Target, a DUF7344 domain-containing protein from Natrinema: MVSVGRVLELLAEQRRRYALYCLEDRDDPLSVAELAAAVARMEQTDGEISADRRNRIELSLKHTHLPMVEQTSFVEYDSTASTVRLTDKPPAFEELLTVAETLEEPA

Starting design, a 72-residue minibinder: HIDLPELNRLFRIFRAGLRPLIGREGVRASVRVVGGRAVVDIRIFKKNLSEETKREIAELIEVFYRYARKLQ

Modelled complex:
């Protein structure tokens, strides 16, 4: 069972939040490259998304954020295949993720 | 220099995490900036919290301060 403190830690950085929003409600794994592109779009306010920025996001996901998220029982990161998916979301995680989404998106 | 929008988001997620542990009427929490530093005030009115609940509250507070420090 995941504690609310652990959930807050997963949600404490914007890039991790955006990655989790992208994975929400998906049944199939997403490649880390596809996830990085989606996160880059969420972080963008104006202008173009450069390949360099997308690559930097991908590296941060691979080396920092996804290893942290993988420590939970409800996220699967296959580092060999470079894919990630959410499996089963505990109620505490679902509730706090919804709060975070509401704060970051127009109501 | 404080990233105030991100601090406020983090604080509100933290406050939402307190609700399943204590209930809305059992706690009041606020954050403000004083002298360029974030100050958090947490008041717990609920009595007879289990030791497990106390530990979860302490963990939640620790996580909040660890990440809030990165924003200052």
């Amino acid at each position: 069972m995941v504690s609310v403190g652990r959930v807050l830690e997963l949600l404490a950085e914007q890039r991790r939040r955006y990655a989790l929003y992208c994975l929400e409600d998906r049944d199939d794994p997403l490649s880390v490259a596809e996830l990085a592109a989606a996160v880059a779009r969420m972080e963008q306010t104006d202008g173009e998304i450069s390949a360099d920025r997308r690559n930097r996001i991908e590296l941060s996901l691979k080396h920092t954020h996804l290893p942290m998220v993988e420590q939970t029982s409800f996220v699967e990161y296959d580092s060999t295949a470079s894919t990630v998916r959410l499996t089963d979301k505990p109620p505490a995680f679902e509730e706090l993720l919804t709060v975070a989404e509401t704060l970051e998106e127009p109501a | 220099h404080i990233d105030l929008p991100e601090l406020n988001r983090l604080f509100r997620i933290f406050r939402a995490g307190l609700r399943p542990l204590i209930g809305r009427e059992g706690v009041r929490a606020s954050v403000r900036v004083v002298g360029g530093r974030a100050v958090v005030d947490i008041r717990i009115f609920k009595k007879n919290l289990s030791e497990e609940t106390k530990r979860e509250i302490a963990e939640l507070i620790e996580v909040f301060y660890r990440y809030a420090r990165k924003l200052q």

The site is largely helical. Binder helix 1 lies against target V4, L8 and A12 and reaches V99, A100 and L103, while binder helix 2 covers target G5, L8 and E9. Salt bridges join binder E6 to target R17 and binder R66 to target E9. All structures and binding changes here come from computed models of the interface, not from measurement. Every replacement is in the binder, and the starting design is the first lead.

Trial 1 is L10F, in helix 1, where the leucine packs against target L8 and A12. The variant is predicted to bind far less tightly than the current lead. No reliable pose emerges, perhaps because the ring needs more room than this spot offers.

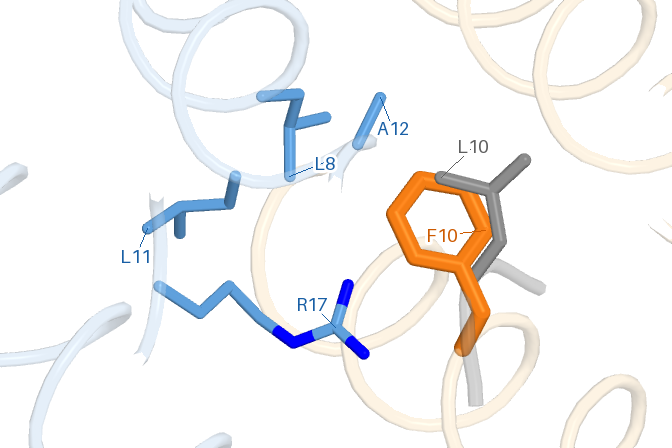
L10F near target L8, L11, A12 and R17, with the old side chain gray, the new one orange and target residues blue. Throughout, dashed lines are the polar contacts of just the one model drawn; some don't hold up in repeat predictions, and the text doesn't count them.

Trial 2 is R69K, at a helix 2 position with no lasting target contact. Predicted affinity is raised, and the variant becomes the current lead. The lysine keeps the positive charge and also stays clear of the target, so the contacts do not explain the gain.

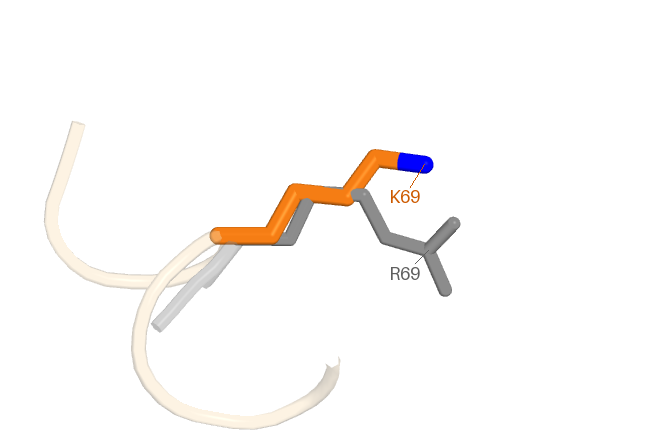
R69K, with no target residue close enough to draw.

Trial 3 combines E6A, P20Y and F45Y. In helix 1, E6 pairs with target R17 but sits near the like-charged target E104, and P20 only grazes target V4. F45 is in a loop with no lasting target contact. The set appears to improve modelled binding, and all three replacements join the current lead. Y20 now packs against target V4, P91, A92 and E95, while A6 and Y45 make no steady contact. Binder A16 also reaches target L96, and binder E56 hydrogen-bonds to the backbone of target V4. The ring's broader coverage is a plausible cause, though no replacement is tested alone.

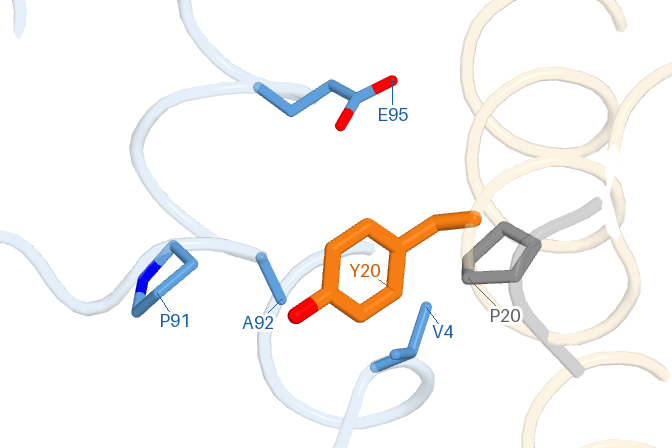
P20Y with target V4, P91, A92 and E95.

Trial 4 makes L60Q, F64Y and R66A in helix 2. L60 rests on target V4, G5 and L8, F64 brushes L8, and R66 pairs with target E9. The variant is expected to lose much of its affinity and is set aside. Q60 still meets V4 and L8, but Y64 and A66 make no steady contact, and binder V63 leaves target G5. New polar links, from binder Y20 to the target A92 backbone and binder K70 to target E13, evidently do not compensate. The amide on a nonpolar patch and the missing salt bridge could both contribute.

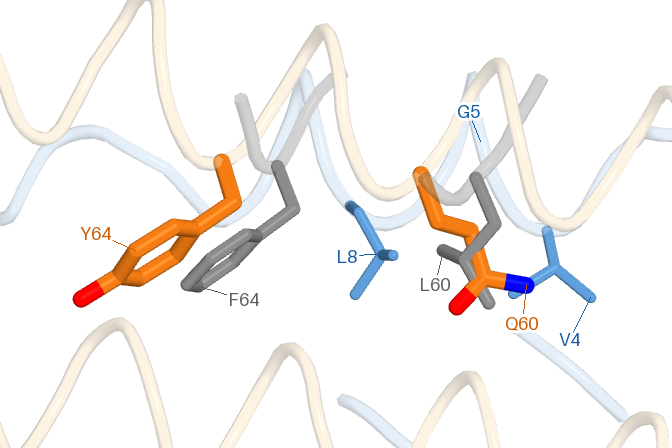
L60Q and F64Y with target V4, G5 and L8.

Trial 5 brings together I13F, L21K and R66H. In helix 1, I13 sits among target L8, L96 and A100, and L21 touches target V4. R66 supplies the salt bridge to target E9. The modelled complex shows severely impaired binding, so the current lead stands. Without a dependable pose, added bulk at 13, charge at 21 and a weakened ion pair at 66 all remain possible causes.

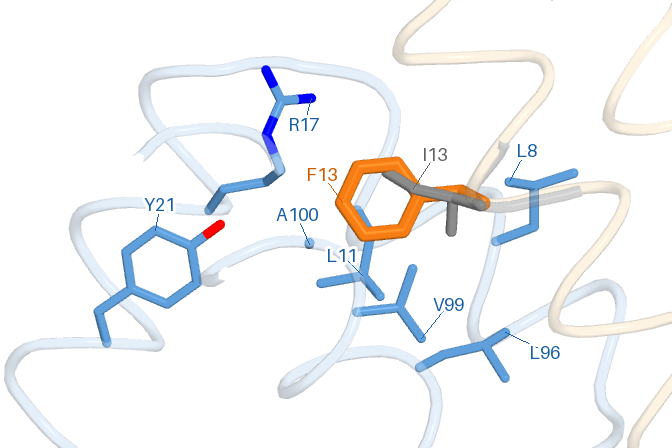
I13F overlaid on the earlier design's pose, with target L8, L11, R17, Y21, L96, V99 and A100.

Trial 6 tests L21F, E59D and Y67I. L21 touches target V4. In helix 2, E59 hydrogen-bonds to target S3 and packs on G5, while Y67 hydrogen-bonds to target E9 and lies against E9 and A12. The variant is predicted to bind much less tightly and is dropped. F21 and I67 keep their packing partners, though the bond to E9 goes, and the shorter D59 hardly reaches S3 or G5. Binder L10 gains target L8, but binder A16, E56 and L60 lose their links to target L96, V4 and G5, respectively. A looser hold around target S3 to G5 may be part of the cost.

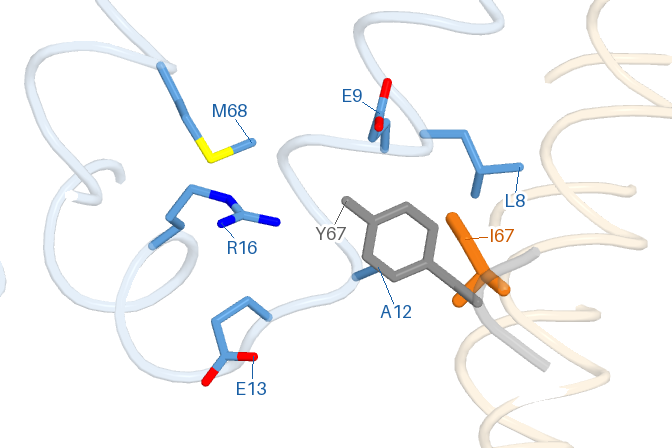
Y67I with target L8, E9, A12, E13, R16 and M68.

Consider R12K, G17K and L60R, trial 7. In helix 1, R12 leans on target L103 and G17 skims target V4 and L96, while L60 covers target V4, G5 and L8. Computed affinity is sharply lowered, and none is kept. No trustworthy pose results. Long, charged side chains at 17 and 60 probably suit these nonpolar surroundings poorly.

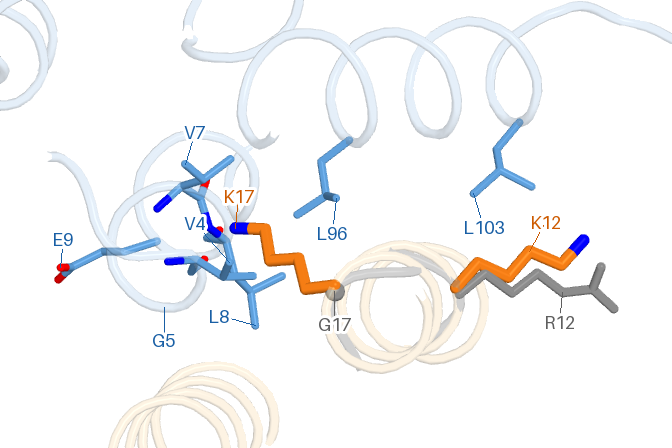
R12K and G17K overlaid on the earlier design's pose, with target V4, G5, V7, L8, E9, L96 and L103.

Trial 8 makes E56N, E59K and Y67W in helix 2. The glutamates hold target S3, the V4 backbone and G5, and Y67 meets target E9 and A12. The set appears to impair predicted binding greatly and is discarded. The model settles on no clear pose. Acidic groups often suit the exposed backbone amides at the start of a helix, so removing them may hurt, although the bulky tryptophan could too.

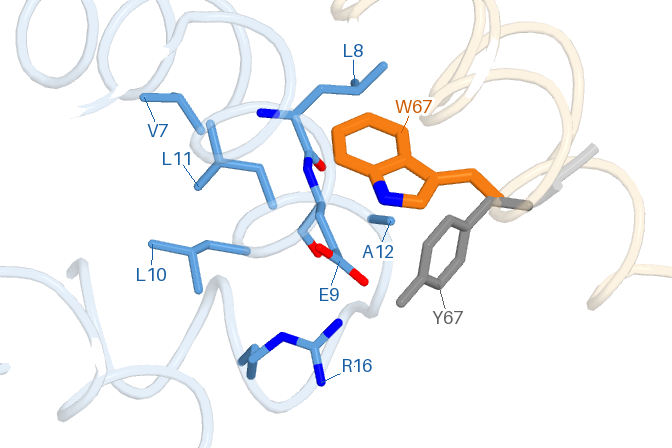
Y67W overlaid on the earlier design's pose, with target V7, L8, E9, L10, L11, A12 and R16.

Trial 9 takes L60R alone, replacing the leucine over target V4, G5 and L8. The variant is expected to lose a great deal of affinity, leaving the current lead in place. The binder adopts a different pose, with R60 packing on target L103 and hydrogen-bonding to its backbone. The original patch apparently cannot house the arginine, which could by itself account for trial 7.

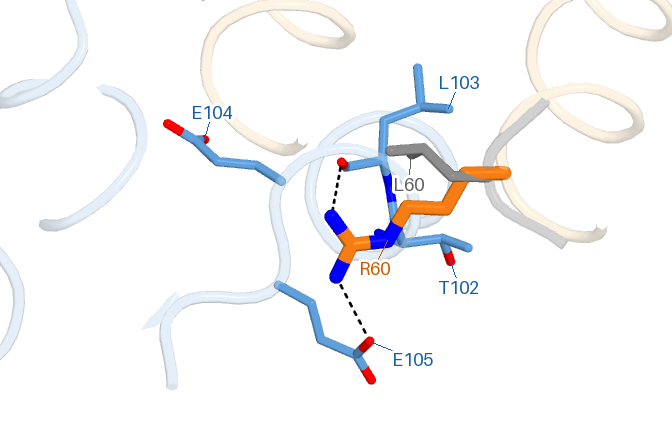
L60R with the earlier binder overlaid on the variant's pose, beside target T102, L103, E104 and E105.

Trial 10 is F14D, in helix 1, where the ring packs against target L8. The complex shows heavily impaired binding in the model, and F14 stays. No credible pose is found. Exchanging a large nonpolar side chain for a small charged one likely costs both packing and the energy of stripping water from a carboxylate.

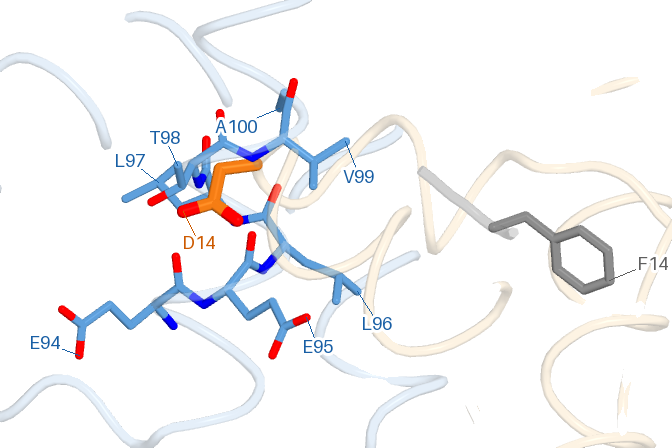
F14D overlaid on the earlier design's pose, with target E94 through A100.

Trial 11 is I42V, on strand 2, with no lasting target contact. The variant is predicted to bind about as tightly as the current lead and is not carried forward. V42 likewise stays off the target, consistent with a mild change outside the interface. Binder K70 gains a salt bridge to target E13 and binder L60 slips off target G5, with little net effect.

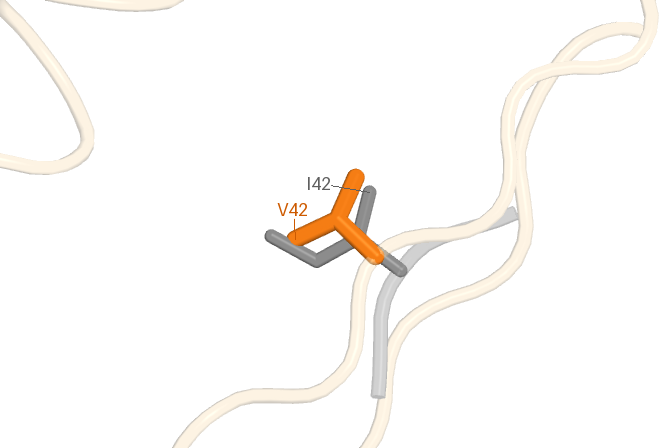
I42V, with no target residue close enough to draw.

Trial 12 combines L21I, E56K and L60D. All three original residues contact target V4, with E56 also touching S3, and L60 also G5 and L8. Predicted affinity is greatly lowered, so the current lead is unchanged. I21 keeps V4, but K56 loses steady contact. D60 retains V4 and hydrogen-bonds to the G5 backbone, giving up L8. Binder Y20 bonds to the target A92 backbone, while binder I13 and A16 both leave target L96. The new hydrogen bonds seem a poor trade for the lost nonpolar packing and the glutamate's hold.

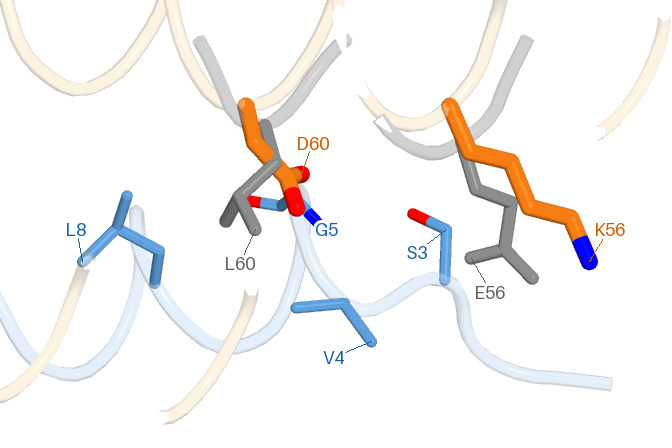
L60D and E56K with target S3, V4, G5 and L8.

Trial 13 makes F14D, L60I and V63P. All three original residues pack on target L8, with L60 also covering V4 and G5, and V63 in helix 2 covering G5 and E9. The set appears to impair modelled binding severely and is not kept. There is no reliable pose. Proline may distort the helix, but F14D is already damaging alone, so little can be inferred about the other two.

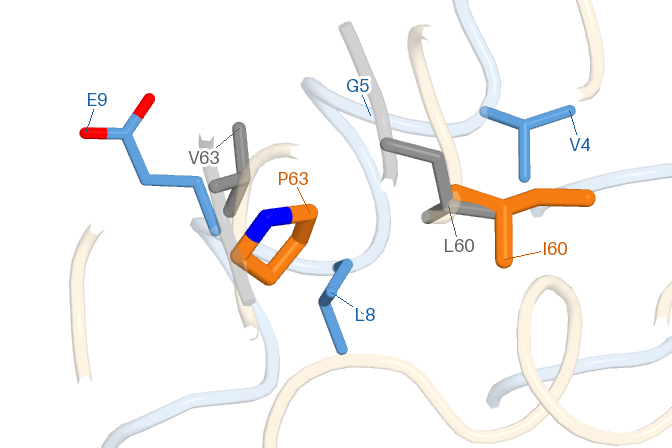
L60I and V63P overlaid on the earlier design's pose, with target V4, G5, L8 and E9.

Trial 14 tests F14L, A16L and Y20N in helix 1. F14 touches target L8, A16 fits against target L96 and V99, and Y20 spans target V4, P91, A92 and E95. The variant is expected to lose much of its affinity and is set aside. No convincing pose forms. Removing two rings may leave gaps, and leucine may crowd the alanine's space, but the effects cannot be separated.

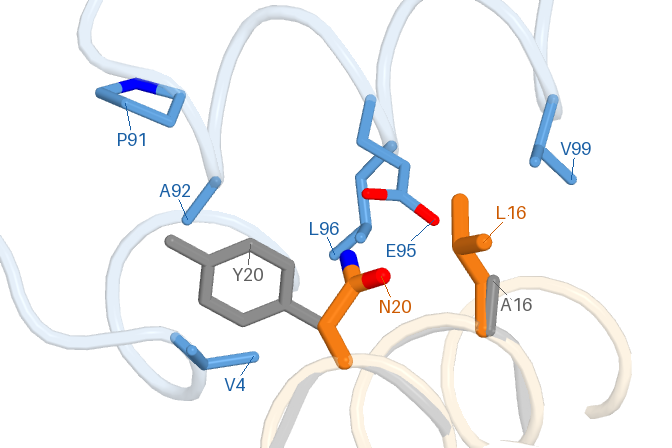
Y20N and A16L overlaid on the earlier design's pose, with target V4, P91, A92, E95, L96 and V99.

Trial 15 combines R9I, R43E and Y67Q. R9, in helix 1, packs on target E104 but lies near the like-charged target R17. R43, on strand 2, has no lasting target contact, and Y67 meets target E9 and A12. The complex shows improved predicted binding, and all three replacements enter the current lead. I9 packs against both R17 and E104, E43 stays off the target, and Q67 touches only A12. Relief of charge repulsion at 9 is a reasonable explanation, though not an isolated one. The tyrosine's hydrogen bond to E9 seems dispensable here.

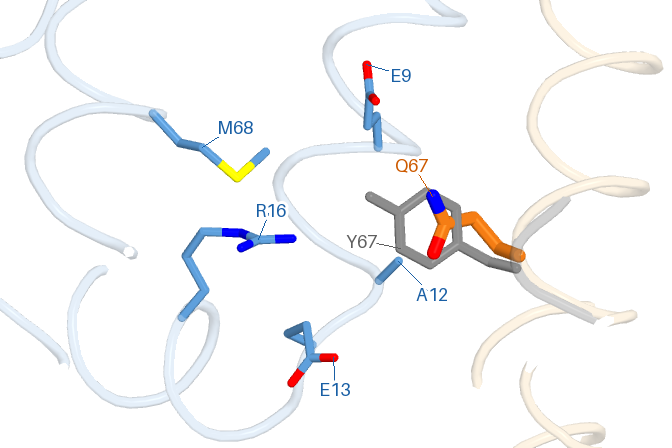
Y67Q with target E9, A12, E13, R16 and M68.

Trial 16 takes I13F alone, where the isoleucine nestles among target L8, L11, L96 and A100. The variant is predicted to bind far less tightly, and I13 stays. F13 keeps L8, L11 and A100 but leaves L96 for R17 and L103, while binder I9 loses target E104 and binder L60 loses target G5. The ring is probably too large for the hollow, which also fits trial 5.

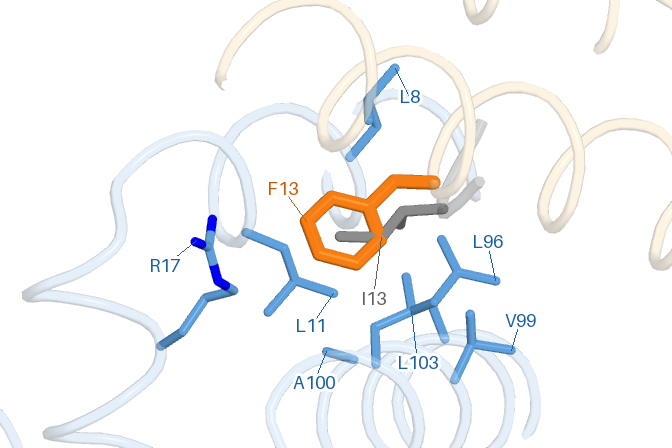
I13F with target L8, L11, R17, L96, V99, A100 and L103.

The best design overall comes from trial 15 and carries E6A, R9I, P20Y, R43E, F45Y, Y67Q and R69K. Its interface is modelled with confidence, and its predicted binding is far better than at the start.

Final design: HIDLPALNILFRIFRAGLRYLIGREGVRASVRVVGGRAVVDIEIYKKNLSEETKREIAELIEVFYRQAKKLQ

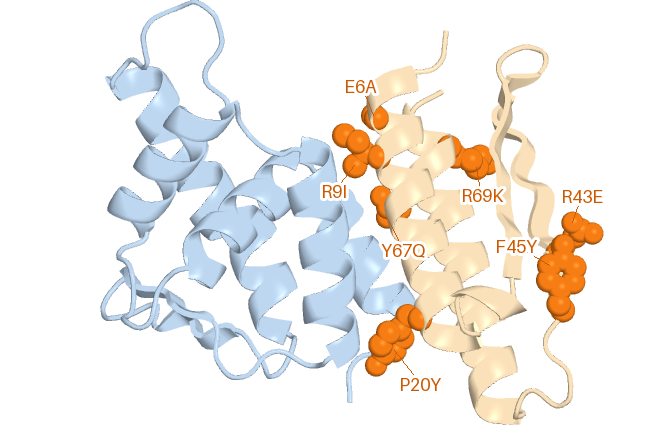
The whole final complex, with the target pale blue, the binder pale orange and side chains that differ from the start shown as orange spheres.

The predictions favor a closely fitted nonpolar core around target L8, formed by binder L10, I13, F14, L60 and V63. Single replacements argue against larger rings at 10 and 13, and against charge at 14 and 60. Evidence for the remaining positions comes from combined changes and is less certain. It favors a small side chain at 16 against target L96 and V99, a tyrosine at 20 reaching target P91 to E95, leucine at 21 on target V4, and a nonpolar residue at 9 in place of a positive charge beside target R17.

At the rim, the models favor keeping binder E56 and E59 by target S3 to G5, and binder R66 paired with target E9, while position 67 accepts glutamine. Above all, they suggest avoiding extra bulk or buried charge in the core, even where the new side chain finds contacts of its own.